Target, a HAD-superfamily hydrolase (subfamily IA, variant 3) from Candidatus Giovannonibacteria, possibly one domain of it: MIKTILLDAGGVLYLNNGGKGYVNPPLLRFIQKNQDRYIFGVISMTQYDLENILAQDNIRQLFDIVLTTGKENLDKTNPEIYQLALKQLHSSAEEAIFIDNYEEYVQVAEKAGIKSILYTTFEKLESRLRALGINV

Starting binder, a nanobody: QVQLVESGGGLVQPGGSLRLSCAASGFDLRDAVMSWVRQAPGEGFEWVSSISIRGRTLDGDSAKGRFTTSRDDAKNTLYLQMSNLQPEDTGVYYCATIVVSEDYELTQSWGQGTQVTVSS

Folding the sequences together gives this model.
Amino acid sequence: MIKTILLDAGGVLYLNNGGKGYVNPPLLRFIQKNQDRYIFGVISMTQYDLENILAQDNIRQLFDIVLTTGKENLDKTNPEIYQLALKQLHSSAEEAIFIDNYEEYVQVAEKAGIKSILYTTFEKLESRLRALGINV
Amino acid sequence: QVQLVESGGGLVQPGGSLRLSCAASGFDLRDAVMSWVRQAPGEGFEWVSSISIRGRTLDGDSAKGRFTTSRDDAKNTLYLQMSNLQPEDTGVYYCATIVVSEDYELTQSWGQGTQVTVSS
């Protein structure tokens, strides 16, 4: 049974149209409606203070953890970052999914034992979540 | 229309306590995830604590063990009970929420903030 949903920030939680990024509205709505059902976390490659960015956008409260990989020895090409996230959330790989818009990171998370979804559109994500028994 | 009004800030000595209030109007607090966010002078925003629609609280690192978020459904009011305050807790405290409509329109609501000053 899935209890933990891990998300990329850029290209998933934040979208852009060639300019300033903005919060992905249908994904945000899904997260907000499901706050009491799932644990949400963010894994991002940014060196910026993502905690502050999320607080400024008034969405930090939606996530139990925010992992940034600005440190050189753990990034999304290293399966250990996914195991770290699971450990901090007290979740097993079987209870988690990972969503990222970059195919390489999806494949690494899959090899780490986490069901993973390549993000393209919310409609496609929604279909995949329903197939996993996640209420959308 | 949605309004959030904070109160209860003030000057307190290190180690002291304050209770902040956020009176909400124009919506039911139980229909949104509500949060406390603070901003120290010259700094960015820091998420402090939140309460989910079903009443689950989640605390930021600075709040763990010292601050308690709650709400009074009858008064449509959010609270932050702060204890063991330190100078680092000085700042403007806001209650805030973000709502996504069925048409996927994002609306952020922030109060005006209430000043908390911790000094010896």

The site is mostly helical, spanning roughly V23 to D36 and E51 to D64 of the target. At the start, the binder's CDR3 lies along target P25, L28 and R29, CDR2 faces Q35, D36 and D64, and CDR1 and the framework meet the stretch from N52 to L62. Numbering is sequential along each chain, with no antibody scheme.

All structures and outcomes here are a model's predictions, plausible but never measured. Each step mutates the template, meaning the best binder so far.

## Step 1: I53L

Q: Is tighter or looser binding predicted after I53L?

A: Tighter. In CDR2, the binder's I53 only grazes target Q32 and D36, and L53 does the same. Leucine has the same size but branches farther from the backbone, which might suit the loop, though the contacts do not explain the gain. L53 enters the template.

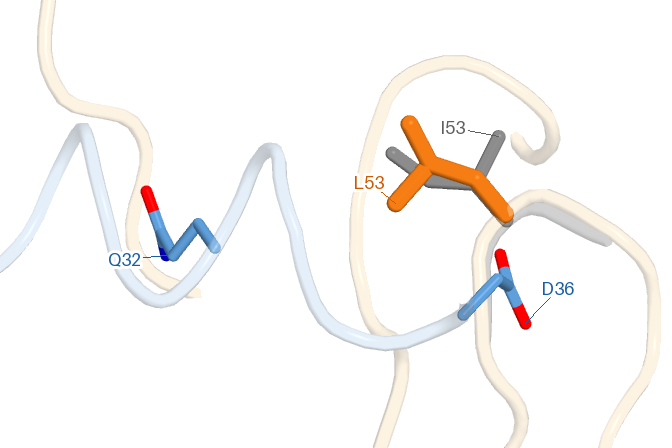
Binder mutation I53L beside target Q32 and D36, with the old side chain gray, the new one orange and target residues blue. Only one of the repeated predictions is pictured each time, with dashes for its possible hydrogen bonds; the text goes by what most predictions agree on, which may be fewer bonds.

## Step 2: R56Q, E102W

Q: In your opinion, do R56Q and E102W push the predicted affinity up or down?

A: Down, sharply, and the model cannot place the binder reliably. In the template, R56 of CDR2 hydrogen-bonds to the backbone of target Q35 and forms a salt bridge with D64, while E102 of CDR3 brushes target R29. Glutamine cannot form that salt bridge, and tryptophan replaces an acid with a large ring. Either could be responsible, and both are dropped.

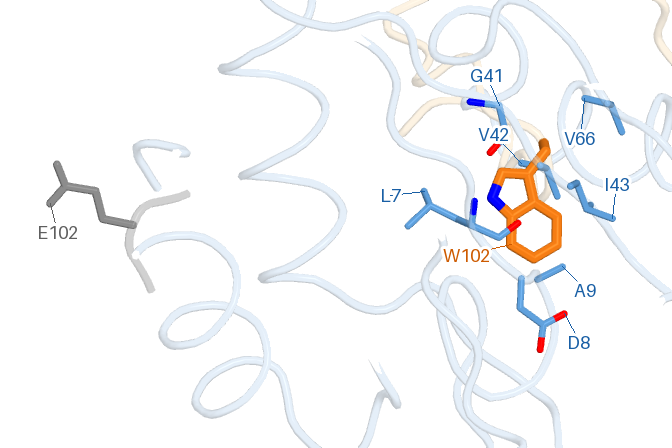
E102W laid onto the template's pose, with target residues including L7, D8, A9 and V42.

## Step 3: L53F, T97D, V99L

Q: After L53F, T97D and V99L, how well is the binder expected to bind?

A: Probably far less well, with no dependable pose. The binder's L53 and V99 have only glancing contact near target Q32, and T97 of CDR3 has a backbone hydrogen bond to target N58. Larger side chains at 53 and 99, or a charge at 97, might disturb the loops, but the effects cannot be separated. The template stays.

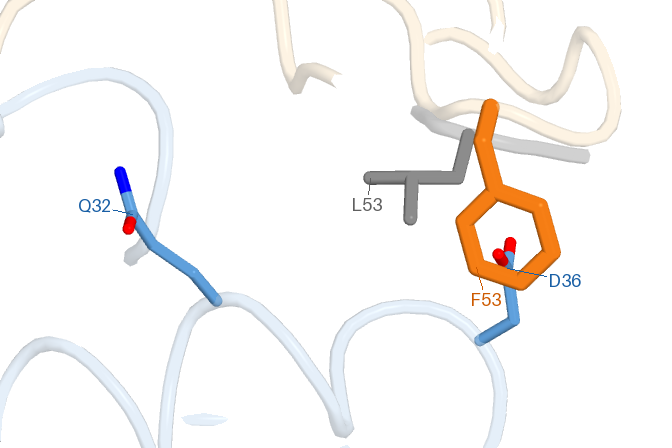
L53F laid onto the template's pose, beside target Q32 and D36.

## Step 4: E102Y

Q: Does the model expect a tighter or looser complex with E102Y?

A: Looser. Where the binder's E102 hardly reaches target R29, Y102 packs against it and adds a backbone hydrogen bond. However, the binder's V100 loses its own backbone bond to R29, and L106 leaves target L28. The new contacts seem to come at the expense of the rest of CDR3, and an acid may be the better neighbor for arginine. E102 stays.

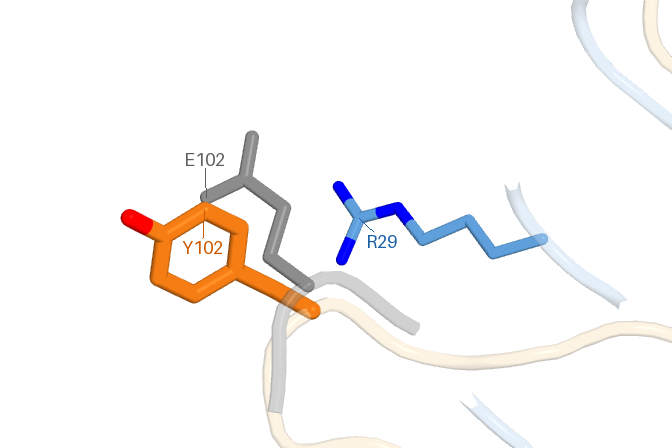
E102Y next to target R29.

## Step 5: R54N, I98F, S101T

Q: Which way would you say R54N, I98F and S101T move the computed affinity?

A: Down, a long way. In CDR2, N54 still rests on target D36 but lacks the backbone hydrogen bond R54 made. In CDR3, F98 keeps the contacts of I98 and packs on target Q32 and L62 as well, while T101 gains a backbone bond to R29.

Meanwhile, the binder's V33 loses target L62, and its Y104 and L106 both lose target P25. The ring at 98 may crowd its neighbors off the surface, although it is not tested alone. None of the mutations is kept.

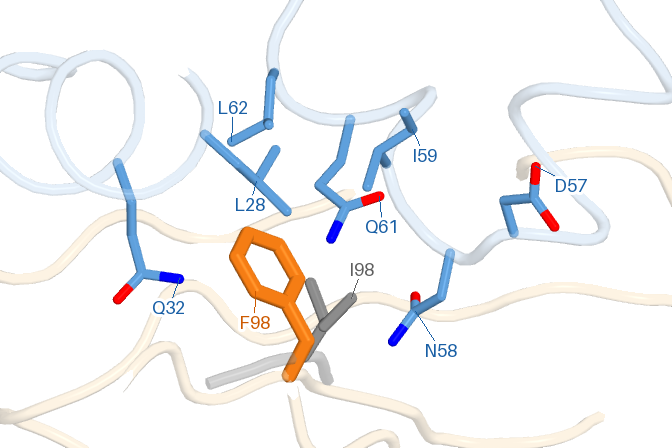
I98F among target L28, Q32, I59 and L62.

## Step 6: I98V, L106E

Q: How well should the binder hold with I98V and L106E?

A: Much less well, the model predicts, and it settles on no convincing pose. Both positions are in CDR3, where I98 packs against target L28 and I59, and L106 covers target V23, P25 and L28. Valine offers this nonpolar patch less surface, and glutamate brings it a charge that is costly to bury. Either could contribute, and the template is unchanged.

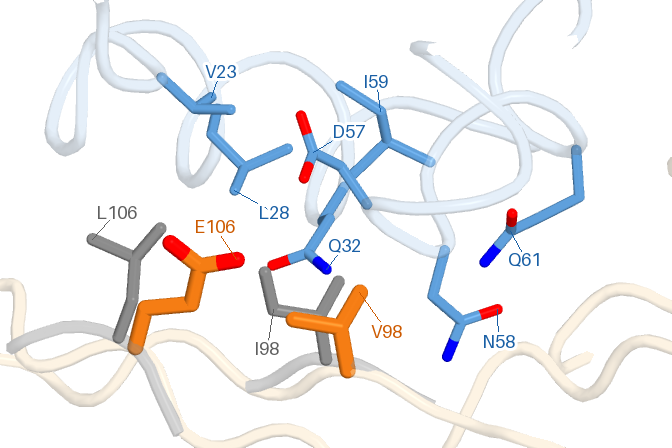
I98V and L106E near target V23, L28, Q32 and I59.

## Step 7: V33Y, S35N, I98H

Q: Tighter or looser in the model after V33Y, S35N and I98H?

A: Far looser, with the binder's placement uncertain. In the template's CDR1, V33 lies against target Q35 and L62, while S35 hydrogen-bonds to target N58 and touches Q61. Both replacements need more room, and histidine at 98 offers a polar ring to target L28 and I59. Crowding and mismatched polarity are both plausible causes. All three are discarded.

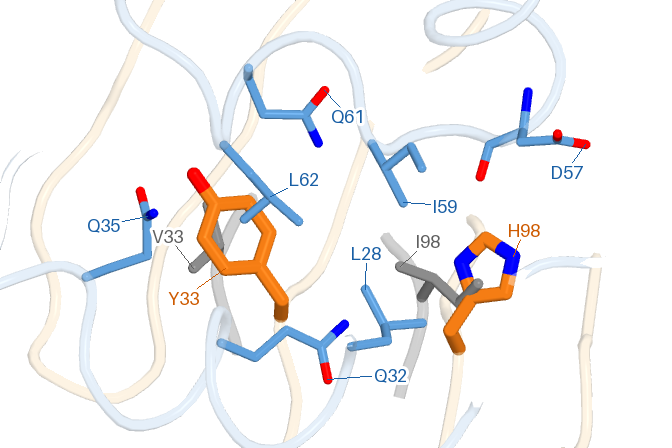
I98H and V33Y with target L28, Q32, Q35, I59 and L62.

## Step 8: L58K, Q108N

Q: What is your view: do L58K and Q108N send the predicted affinity up or down?

A: Up. In CDR2, L58 merely leans on target D64. K58 forms a salt bridge with it and hydrogen-bonds to target Q35 and the backbone of Q61, as befits a long, positive side chain among acidic and polar groups. In CDR3, N108 preserves the bond Q108 made to the backbone of target D57.

The binder gives up some contacts, including hydrogen bonds from its S35 to target N58 and from its R54 backbone to target D36. The lysine is the likelier source of the gain, though the pair is tested together. Both join the template.

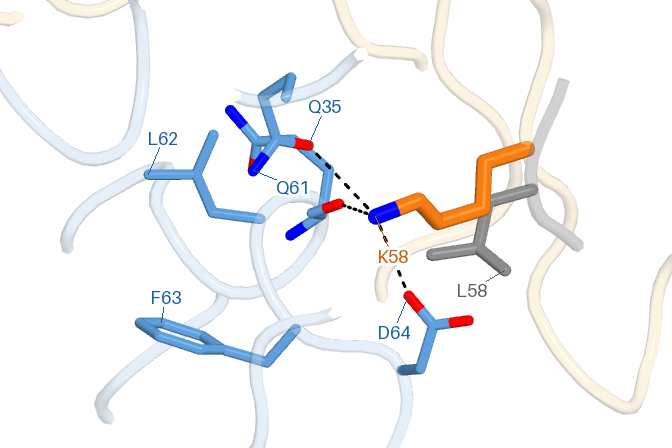
L58K with target Q35, Q61 and D64.

## Step 9: R30S, I98L

Q: With R30S and I98L, how strong is the predicted binding?

A: Probably weaker than before. Position 30 of CDR1 has no lasting target contact as either residue. The binder's L98 keeps the backbone bond to target Q32 and the packing on L28, but loses N58 and I59. Isoleucine's shape may be what spans the two helices, although R30S could act indirectly. The template stands.

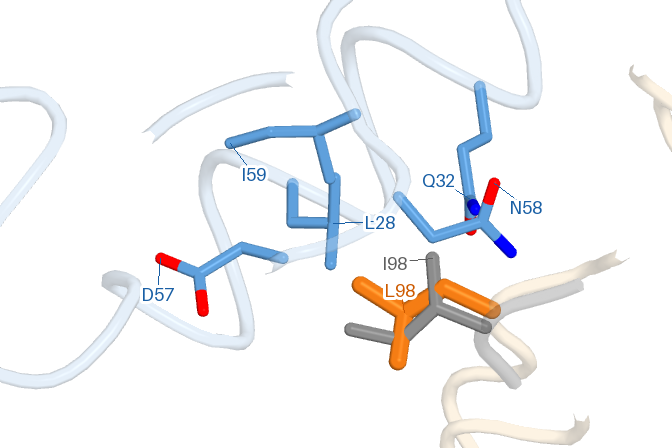
I98L among target L28, Q32, N58 and I59.

## Step 10: S101V, Y104F

Q: Should S101V and Y104F tighten or loosen the modelled binding?

A: Loosen it. Each removes a hydroxyl from CDR3 with little local change: V101 skims target R29 as S101 did, and F104 covers target P25, P26 and R29 as Y104 did. The binder's V100 loses target P25 but regains its backbone bond to R29, and V33 and L106 add packing. These mixed shifts do not clearly account for the decline. Neither mutation is retained.

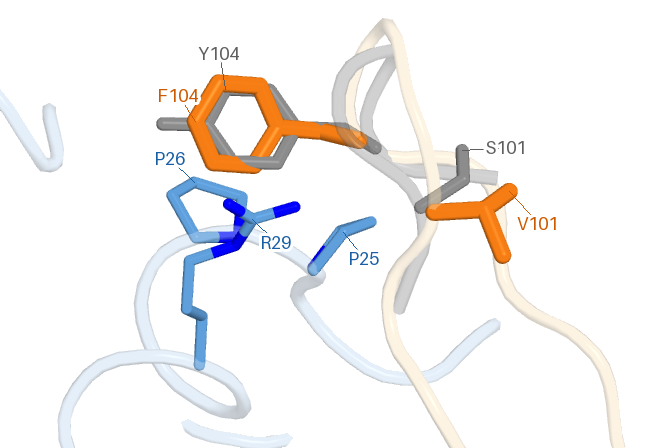
Y104F and S101V beside target P25, P26 and R29.

## Step 11: K58M

Q: I'd welcome your opinion on K58M: does predicted affinity rise or fall?

A: It falls. Methionine is long and flexible like lysine, but uncharged. The binder's M58 only brushes the surface, losing the salt bridge to target D64 and the hydrogen bonds to Q35 and Q61. This lone mutation suggests that the charged tip is what counts. K58 stays.

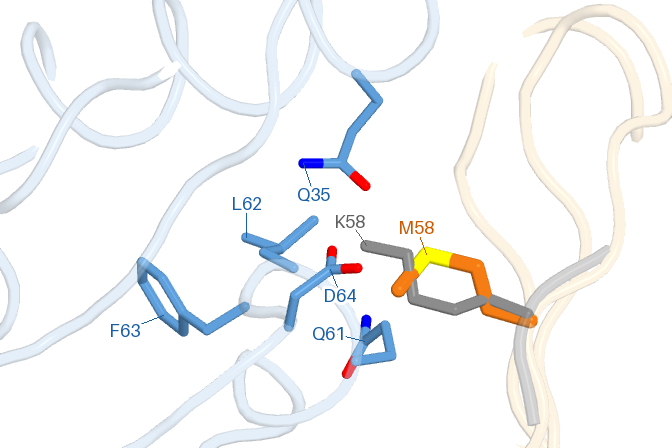
K58M beside target Q35, Q61, F63 and D64.

## Step 12: S52I, E105T

Q: After S52I and E105T, how well does the model expect binding to go?

A: Probably better than before. In CDR2, I52 gives up the hydrogen bond S52 made to target D36 and only lightly touches Q35 and D36. Position 105 of CDR3 has no persistent contact before or after. The binder's V33 moves from target L62 to Q61, and its S35 recovers the bond to target N58. CDR1 may be seated better, but the direct contacts do not explain the gain. Both mutations are carried forward.

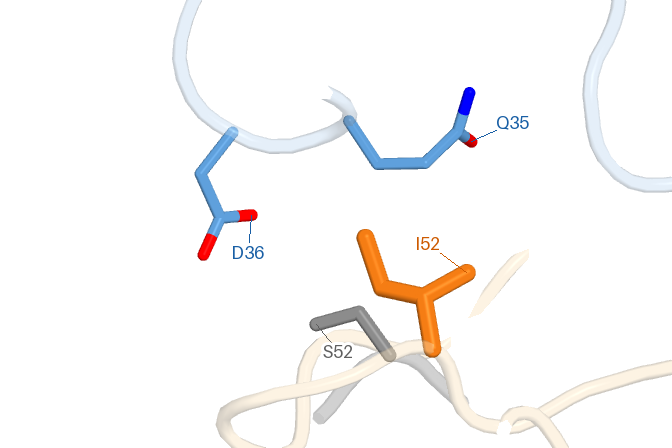
S52I next to target Q35 and D36.

## Step 13: T97V, N108T

Q: Is the prediction tighter or looser for T97V with N108T?

A: Looser. At the base of CDR3, V97 lacks the backbone hydrogen bond T97 made to target N58. The binder's N108, by now bonded to the backbone of target Q56, becomes a shorter threonine with no stable contact. Although E102 settles against target R29, I98 loses target I59 and L106 loses P25. The polar links may steady the whole loop, and the template keeps T97 and N108.

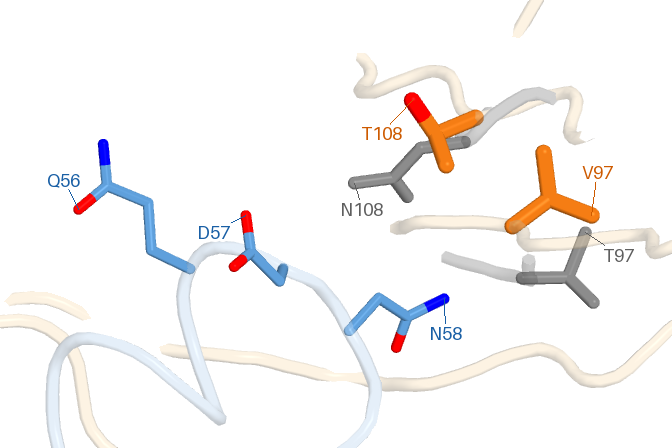
N108T and T97V with target Q56, D57 and N58.

## Step 14: S101T, L106V

Q: Would you expect S101T and L106V to raise or lower the computed affinity?

A: Neither, it seems. In CDR3, T101 lacks the backbone bond S101 has to target R29 in this template, and V106 keeps target P25 while exchanging V23 for L28. The binder's E102 gains packing on R29, and N108 gains a bond to the backbone of target D57, while A96 loses one to N58. The trades appear to cancel, so the template remains.

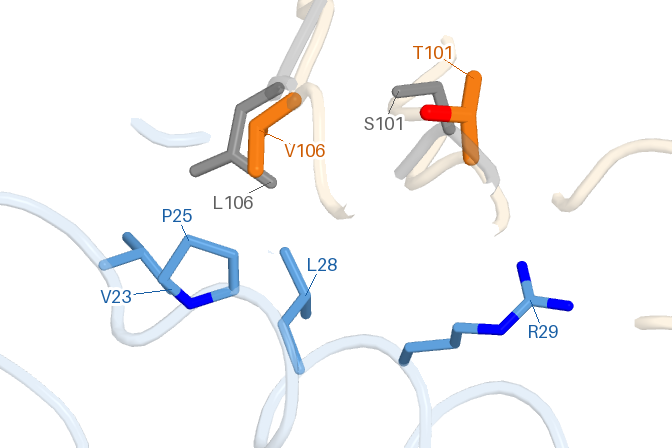
L106V and S101T with target V23, P25, L28 and R29.

## Step 15: K58H, E102K

Q: How well is the binder predicted to do after K58H and E102K?

A: Probably less well than before. The binder's H58, shorter and mostly neutral, keeps the bond to the backbone of target Q61 but loses Q35 and the D64 salt bridge. K102 packs on target R29, placing like charges together. The binder's A96 and N108 also lose hydrogen bonds, to target N58 and Q56. The loss at 58 echoes K58M, though either mutation may contribute. Both are dropped.

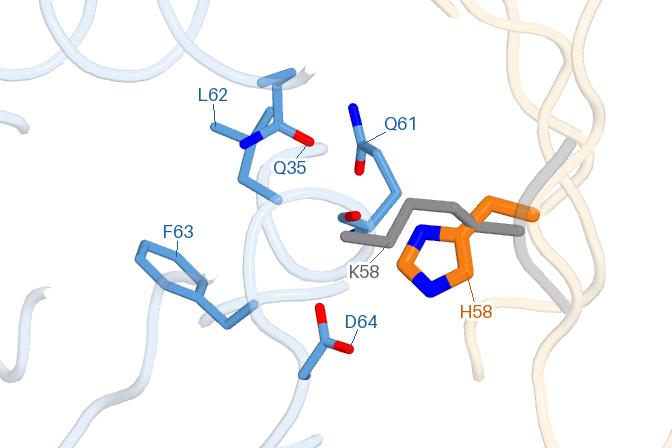
K58H beside target Q35, Q61 and D64.

## Step 16: R54S, Y104M, L106A

Q: Tighter or looser, as modelled, after R54S, Y104M and L106A?

A: Tighter. In CDR2, S54 replaces the salt bridge from R54 to target D36 with a hydrogen bond. In CDR3, M104 keeps target P26 and R29 but leaves P25, while A106 keeps P25 and leaves V23.

The binder's V33 and L53 now pack on target Q32, its S35 switches its bond from target N58 to Q61, and A96 and S101 lose backbone bonds. Smaller side chains may let the binder settle closer to Q32, but no single mutation can be credited. All three are kept.

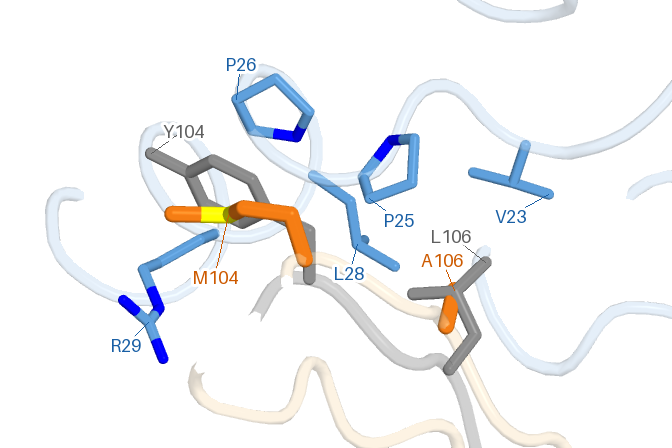
Y104M and L106A with target V23, P25, P26, L28 and R29.

## What the target wants

The best design comes from step 16 and carries S52I, L53 in place of isoleucine, R54S, L58K, Y104M, E105T, L106A and Q108N. It is predicted to bind far better than the start, with a confidently modelled interface.

Final binder: QVQLVESGGGLVQPGGSLRLSCAASGFDLRDAVMSWVRQAPGEGFEWVSSIILSGRTKDGDSAKGRFTTSRDDAKNTLYLQMSNLQPEDTGVYYCATIVVSEDMTATNSWGQGTQVTVSS

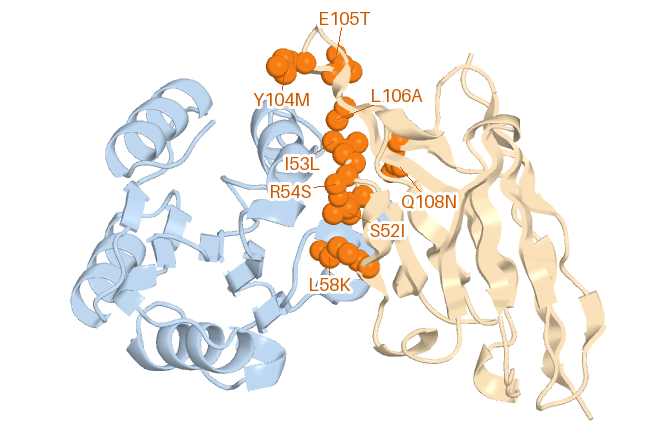
The final complex, with the target pale blue, the binder pale orange and side chains that differ from the start shown as orange spheres.

The predictions favor nonpolar CDR3 side chains over target V23, P25, L28 and I59. The binder's I98 and V100 form the center of this contact, with methionine at 104 and alanine at 106 sufficing at its edge. Every variant that replaces I98 fares worse, though always alongside other mutations.

Toward target Q35, D36 and D64, they favor positive charge and hydrogen-bond donors in CDR2. Lysine at binder position 58 has the clearest support, accompanied by R56, which ends up paired with target D36, and S54. Leucine is preferred to isoleucine at 53. Around target Q56 to Q61, the favored design keeps small V33 and S35 and polar T97 and N108, with framework F45, W47 and W110 supplying aromatic packing.

The predictions argue against removing the binder's charge at 58 or replacing E102 with an aromatic residue. Less firmly, they disfavor lysine at 102, an acid at 97 or 106, and extra bulk at 33 and 35. A new contact is of doubtful value on this target when neighboring residues lose theirs to make room.